The target is protein pkiA.

Target sequence: MSESVGNIRIDPRDTIFAKIISGAIPSKKFYDDEYCIAIEDINPQAPVHLLVIPKLAVGGLSDVANVDLEKYKESMGHIMSKIHHIASLKGADSYRLVINEGVLGQQSVRWLHIHILGGRQMNWPPG

Starting binder sequence: GKSRKEVLRDILEEVIEELRELLEKAKKGGNEEEYREEGEFFADFVFKEYEEVMEEEEEEEEDDELNEELRRLKREALELIAQILLLFAY

Predicted complex (target, then binder):
């Protein structure tokens, strides 16, 4: 079992996504609502590669106990209900969602975010 | 001779040149953690230097052209920093 799971020393507020949400660093948001923003990934791994970023400050799925559960449910439920609309804004009607969690999941930024990958046939197995 | 705002302009122009070089190096690959740390360093540097000068000189309203140029340079620097940091956001 990996001892580096969670990287508990990294505060979500110290991440690039926190700075983008706060407006401290500019970003090209093509979608922005009360619960999330969406941007294009600058290093795309598919013809359509989008990031959906909750405004709720939570580092990842394993940190849900560190936030108000009802706020988390409201935020994630809303975001999931918007995924198809957000993908369609960039022309993706078929896609794969990826949430990287922890070190083995290759999460590089400890602020919860969802990748939308589309515009090509996705491979199986996934990794 | 130069005002603090004119010194800030010179600093930001130099930082932007360094950031462009850093971004090009980062796009070619290499040590991801090193590039992320440099991007974060420049973000903190730009933010602190800009705020310190602009807060101290805020009441001097006479040079709107220089103030607008400083806002543009800050935004350009932050946009380059964002590109560097987002290269490694996965």
């Amino acid at each position: 079992m990996s001892e580096s799971v969670g990287n508990i020393r990294i505060d979500p507020r110290d991440t690039i996504f926190a700075k983008i949400i706060s407006g401290a660093i500019p970003s090209k948001k093509f979608y922005d609502d009360e619960y999330c923003i969406a941007i294009e990934d600058i290093n795309p791994q598919a013809p359509v590669h989008l990031l959906v970023i909750p405004k709720l400050a939570v580092g990842g799925l394993s940190d849900v106990a560190n936030v108000d559960l009802e706020k988390y449910k409201e935020s994630m439920g809303h975001i999931m209900s918007k995924i198809h609309h957000i993908a369609s804004l960039k022309g993706a009607d078929s896609y794969r969602l990826v949430i990287n969690e922890g070190v083995l999941g290759q999460q590089s930024v400890r602020w919860l975010h969802i990748h939308i990958l589309g515009g090509r046939q996705m491979n199986w197995p996934p990794g | 001779g130069k005002s603090r705002k004119e010194v800030l302009r010179d600093i930001l122009e130099e930082v932007i040149e360094e950031l462009r070089e850093l971004l090009e190096k980062a796009k070619k690959g290499g040590n991801e953690e090193e590039y992320r740390e440099e991007g974060e360093f420049f973000a903190d540097f730009v933010f602190k230097e800009y705020e310190e000068v602009m807060e101290e000189e805020e009441e001097e309203e006479e040079d709107d052209e220089l103030n607008e140029e400083l806002r543009r340079l800050k935004r350009e620097a932050l946009e380059l920093i964002a590109q560097i940091l987002l290269l490694f956001a996965y």

Every structure and outcome described here is a computational prediction, and none has been confirmed by experiment.

The first step is Y90->R, and the binder is predicted to hold the target slightly more tightly. In the binder's C-terminal loop, the tyrosine lies against target Q106 and S108, with main-chain hydrogen bonding to S108. Arginine stays against S108, while its backbone now also bonds to target N100 and H113. The gain may therefore come from a better-seated chain end. R90 is carried forward.

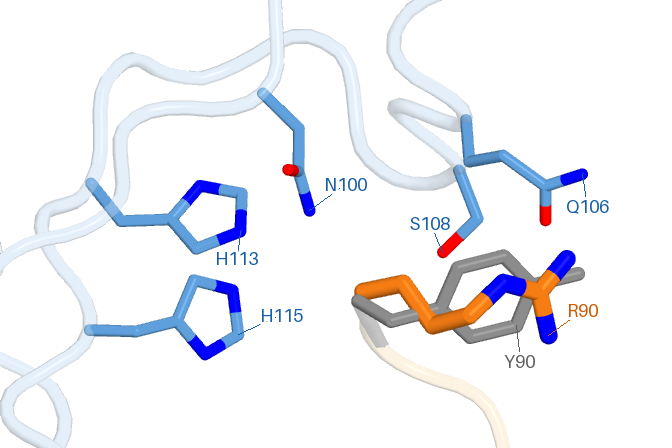
Y90->R, with the old side chain in gray, the new one in orange, and target N100, Q106, S108, H113 and H115 in blue. Dashes in these pictures mark polar contacts in a single prediction; the description keeps to bonds found in a majority of the models.

With E24->K, predicted binding comes out about equal to the running best. Neither side chain at this helix 1 position makes lasting contact with the target, which probably explains why reversing the charge matters so little. The glutamate stays.

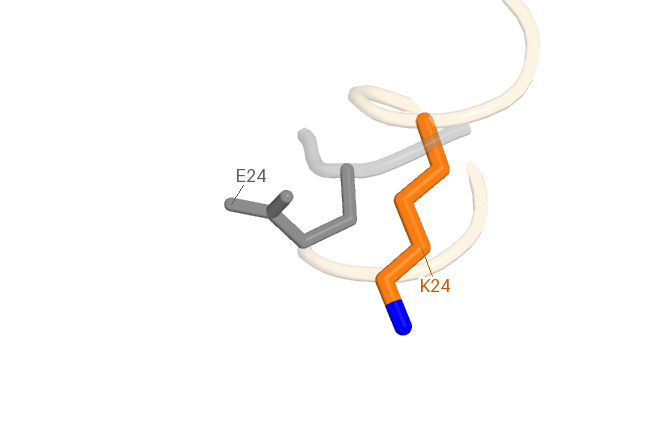
E24->K, with no target residue near enough to draw.

Next is E40->Y, and the prediction is reduced binding. The glutamate, in helix 2, has no steady partner, whereas tyrosine reaches target V5, T15 and K19 and hydrogen-bonds to the I16 backbone. Meanwhile, in helix 3, binder Q83 loses target I42 and binder L86 loses target I39. The new contacts may come at the expense of existing ones, and the mutation is dropped.

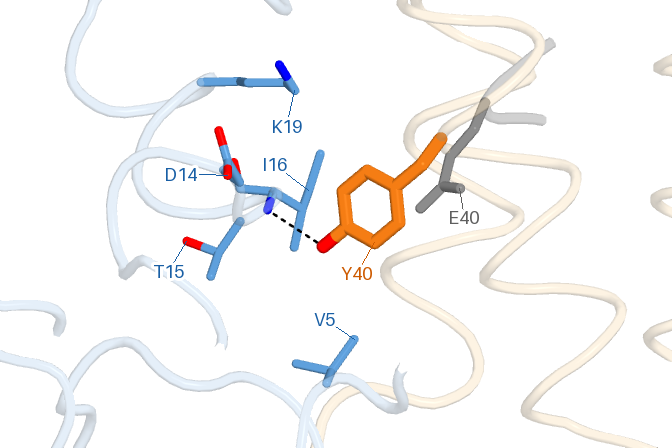
E40->Y beside target V5, D14, T15, I16 and K19.

Once E62->P and E79->K are introduced, the modelled interaction weakens. Loop position 62 has no stable contact before or after, and position 79 in helix 3 rests on target P26 either way. Elsewhere, packing is lost between binder L86 and target I39, and between binder R90 and target S108. A stiffer loop or the reversed charge could be responsible, and neither is kept.

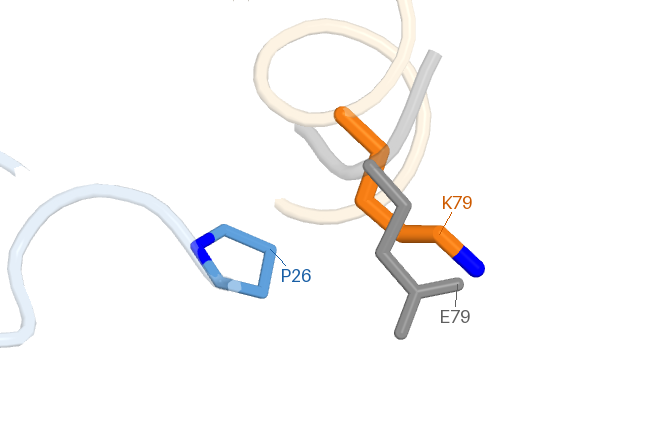
E79->K next to target P26.

As for L86->F, the binder is predicted to hold the target far more loosely. This helix 3 leucine sits in a hydrophobic patch formed by target I16, F17, I20 and I39. With phenylalanine, the binder cannot be placed reliably, so there are no new contacts to interpret. My guess is that the rigid ring is too bulky for the site. Leucine stays.

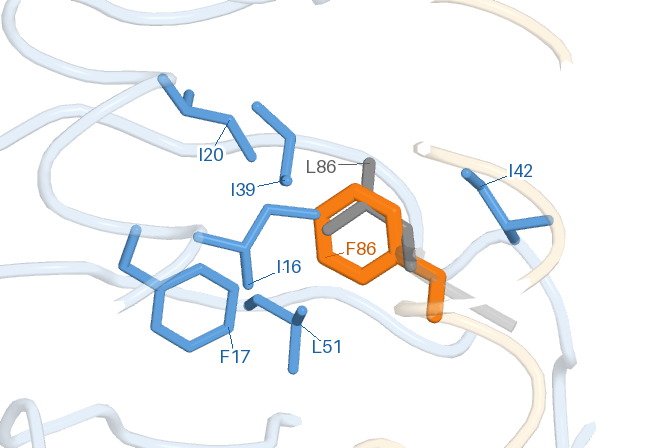
L86->F among target I16, F17, I20, I39, I42 and L51.

With L87->Y and R90->H together, computed binding is weaker than for the running best. At the end of helix 3, Y87 keeps the leucine's contact with target I42 and adds packing and a backbone hydrogen bond to N43. H90 engages target Q106 and S108 but gives up the arginine's backbone bonds to N100 and H113. That loss could be the cause, though this step cannot separate the mutations. Both are discarded.

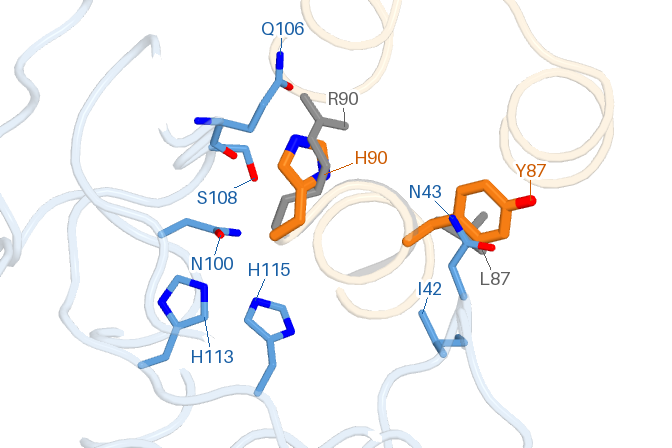
L87->Y and R90->H with target I42, N43, N100, Q106, S108 and H113.

For L86->M with L87->Q, the prediction is greatly reduced binding. The leucines cover the patch around target F17 and the nearby I42, and without them no dependable bound arrangement emerges. Methionine is more flexible and glutamine is polar, so either might loosen this hydrophobic contact. Both leucines are retained.

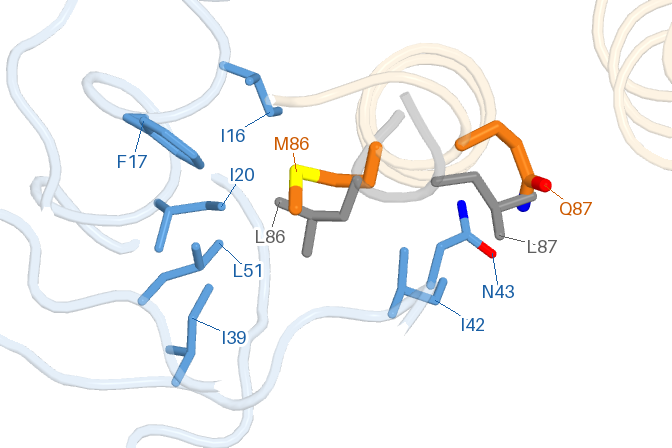
L86->M and L87->Q with target I16, F17, I20, I39, I42 and N43.

Once R90->H is introduced alone, the predicted interaction weakens. Histidine again settles on target Q106 and S108 without the backbone bonds to N100 and H113, and binder L86 slips off target I39. New salt bridges from binder E37 and E40 to target R9 evidently do not compensate. Histidine could thus account for the earlier decline alongside L87->Y, and arginine stays.

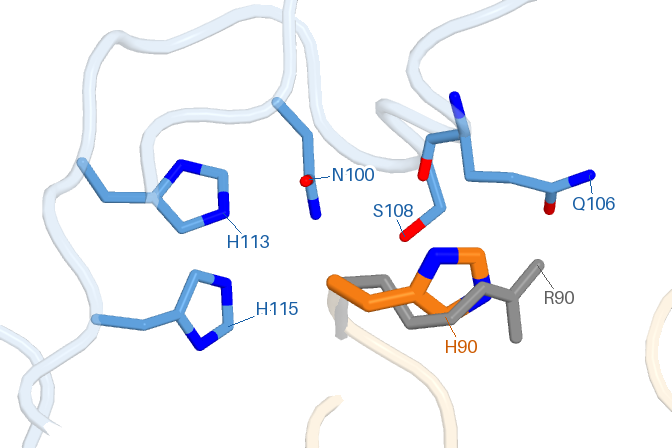
R90->H near target N100, Q106, S108, H113 and H115.

Turning to A89->V, the binder is predicted to grip the target more tightly. The alanine, in the terminal loop, only grazes target F17, D41, S108 and V109. Valine nestles against target F17, L51, V109 and H113, so its extra methyl groups seem to fill a largely hydrophobic pocket. Binder R90 also gains hydrogen bonds to target Q106. V89 joins R90 in the running best.

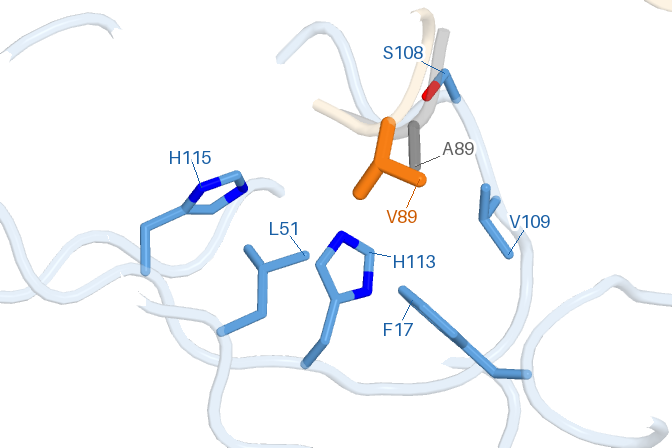
A89->V among target F17, L51, S108, V109, H113 and H115.

With V89->S, modelled binding comes out far weaker than for the running best. Serine only skims the pocket that valine occupies, and binder F47 and L78 lose target A24 and P26, respectively. A small polar side chain probably leaves the space unfilled while paying to shed water from its hydroxyl. Valine is kept.

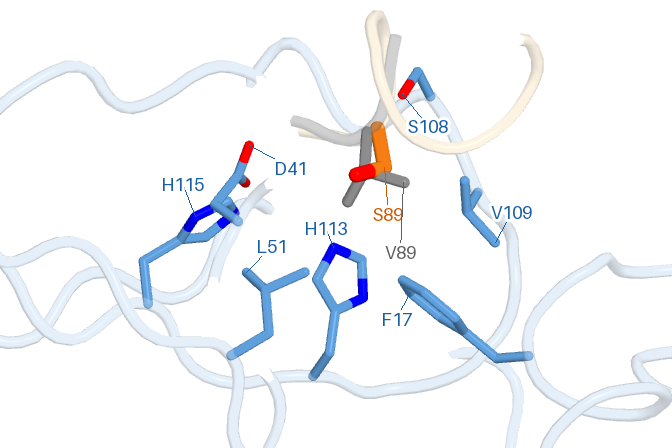
V89->S with target F17, D41, L51, V109, H113 and H115.

The next step is R75->F, predicted to do essentially nothing to binding. The ring turns a glancing contact between this helix 3 position and target P26 into real packing. However, binder E79 loses that same proline and binder L86 loses target I16, among other shifts. It looks like an even trade, and the running best is unchanged.

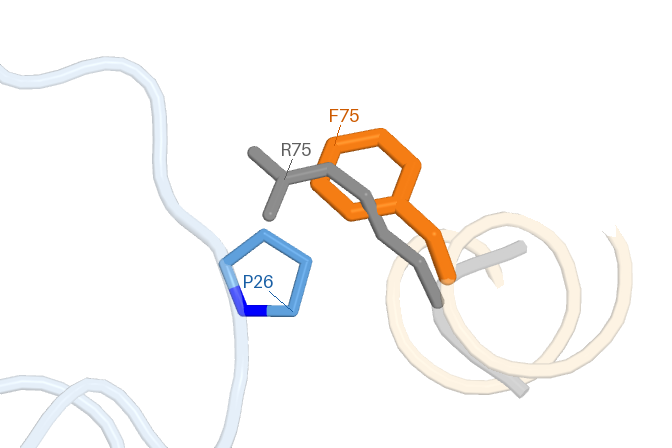
R75->F beside target P26.

Once F47->W and E79->V are in place, the computed interaction remains much as it was. In helix 2, F47 lies against target A24 and I25, while tryptophan keeps A24 and hydrogen-bonds to its backbone. V79 only brushes target P26, where the glutamate makes firmer contact, and binder L87 loses its hold on target I42 and N43. Gains and losses may cancel, and neither mutation is adopted.

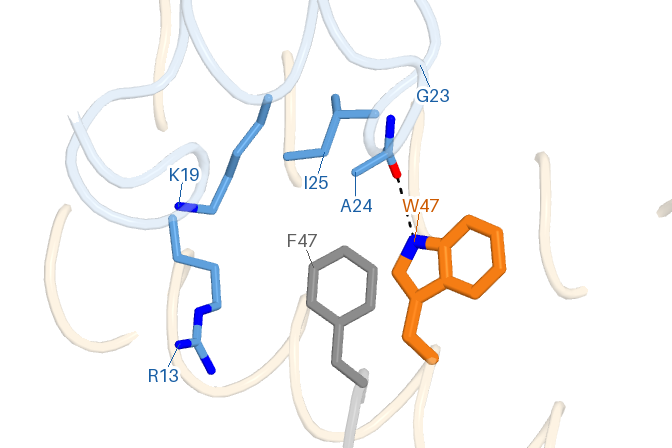
F47->W with target R13, K19, G23, A24 and I25.

As for E40->Y combined with A82->G, the binder is expected to bind slightly more tightly. Unlike the glutamate, Y40 leans on target T15 and K19 and bonds to the I16 backbone. In helix 3, A82 lightly touches target I16, I25 and P26, and glycine just grazes I16 and I25. This time binder Q83 and L86 keep their contacts. Removing the methyl group may let the helices settle better, but V89 has also arrived since tyrosine was first tried, so the cause is uncertain. Both mutations enter the running best.

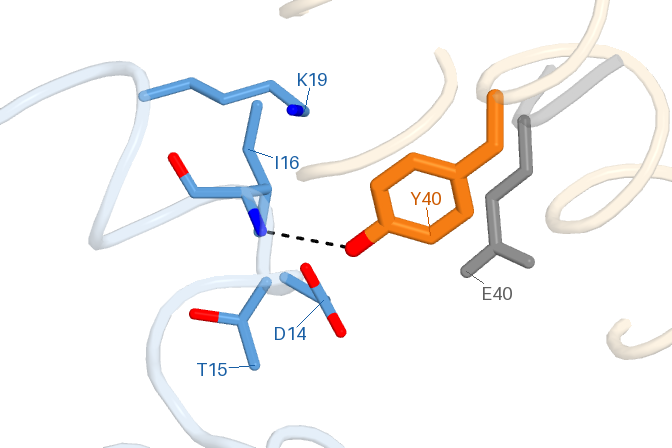
E40->Y alongside target D14, T15, I16 and K19.

With L87->Y alone, predicted binding is about equal to the running best. The leucine now only brushes target I42 and N43, whereas tyrosine lies against both and hydrogen-bonds to N43. But binder Y40 loses target T15 and K19, and binder V89 loses target V109, which may offset the gain. Leucine remains.

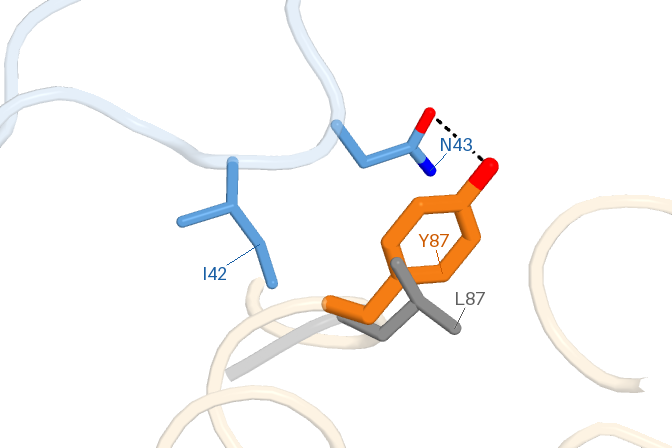
L87->Y beside target I42 and N43.

For R36->K with F88->Y, the prediction is that binding is probably reduced. Position 36 in helix 2 exchanges a faint contact with target S108 for a hydrogen bond to the target N7 backbone. Loop residue 88 bonds to target S108 through its main chain with either ring. Binder Y40 loses its contacts with target T15, I16 and K19, a plausible cost that cannot be assigned to either mutation. The pair is dropped.

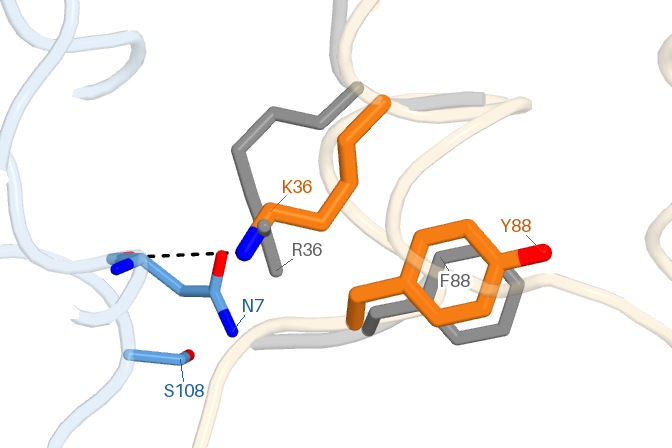
R36->K and F88->Y with target N7 and S108.

Once R90->S is introduced, the modelled interaction weakens. Serine still hydrogen-bonds to target S108, H113 and the Q106 backbone, but it lacks the arginine's bonds to N100 and the Q106 side chain. Next door, binder V89 loses target V109 and H113. The long arginine appears to help seat the whole loop, and it stays.

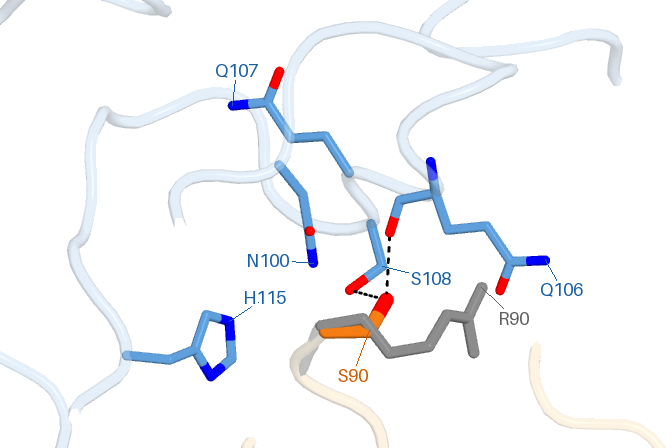
R90->S near target N100, Q106, Q107, S108 and H115.

Moving to L85->Y, the binder is predicted to bind far more loosely. Both side chains rest on target I16 from helix 3, so that contact alone does not explain the drop. Binder Y40, however, loses target T15, I16 and K19, while binder R36 and E37 pick up contacts nearer the target's N-terminus. The larger ring may be displacing helix 2. Leucine is retained.

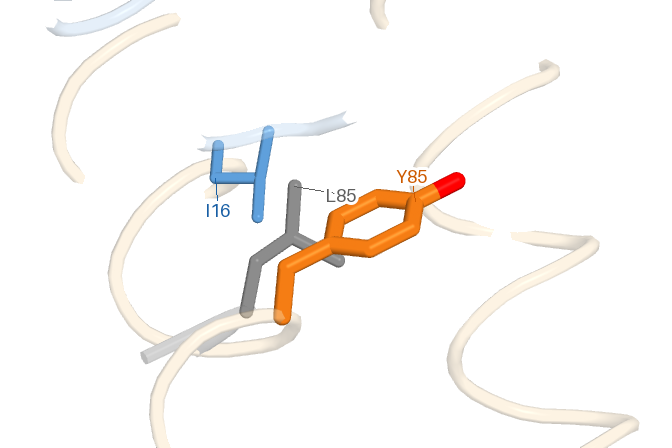
L85->Y next to target I16.

With the reversions Y40->E and V89->A, computed binding comes out about level with the running best. E40 keeps only a faint contact with target K19, A89 sits loosely in the pocket at target F17, and binder R90 loses its bond to the target Q106 side chain. The contacts do not explain why these losses cost so little. Only G82 and R90 distinguish this variant from the start, which hints that the glycine contributes in its own right. Y40 and V89 stay.

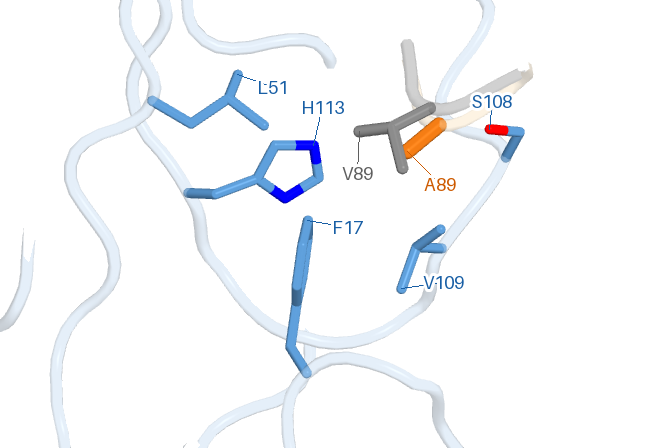
V89->A among target F17, L51, S108, V109 and H113.

For Q83->L with L86->M, the prediction is reduced binding. Position 83 in helix 3 contacts target I42 either way. Methionine at 86 keeps target F17 and I20 but loses I16 and I39, and binder Y40 comes away from target T15 and K19. Poorer coverage of the hydrophobic patch would fit the other results at 86, although methionine is never tested alone. Neither mutation is kept.

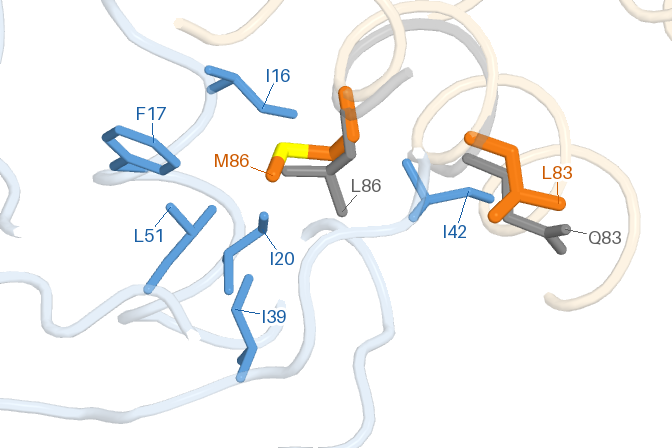
Q83->L and L86->M with target I16, F17, I20, I39, I42 and L51.

The best design overall carries E40->Y, A82->G, A89->V and Y90->R. It is predicted to bind far better than the starting binder, with moderate confidence in the modelled interface.

Final binder sequence: GKSRKEVLRDILEEVIEELRELLEKAKKGGNEEEYREEGYFFADFVFKEYEEVMEEEEEEEEDDELNEELRRLKREALELIGQILLLFVR

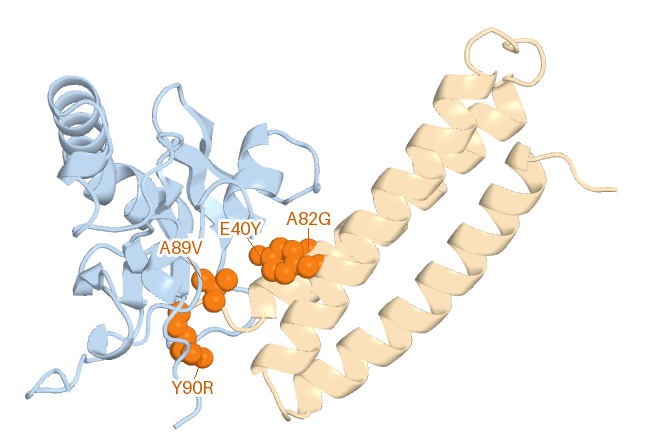
The final complex, with the target in pale blue, the binder in pale orange and the side chains that differ from the start as orange spheres.

Against pkiA, the predictions favor an interface carried by helix 3 and the loop after it. They favor leucine at binder positions 85 and 86, covering target I16, F17, I20 and I39, and a compact hydrophobic residue at 89 for the pocket lined by target F17, L51, V109 and H113. Valine improves on alanine there as a single change, although alanine is tolerated alongside E40 and G82. At 90, arginine does better than histidine or serine and slightly better than tyrosine, apparently by supporting hydrogen bonds to target N100, Q106, S108 and H113. Tyrosine at 40 is part of a gain only when paired with glycine at 82.

Extra contacts around target A24, P26 and N43 bring no clear predicted benefit, and they come with losses elsewhere. The changes most worth avoiding are an aromatic ring in place of either central leucine and a small polar side chain such as serine at 89.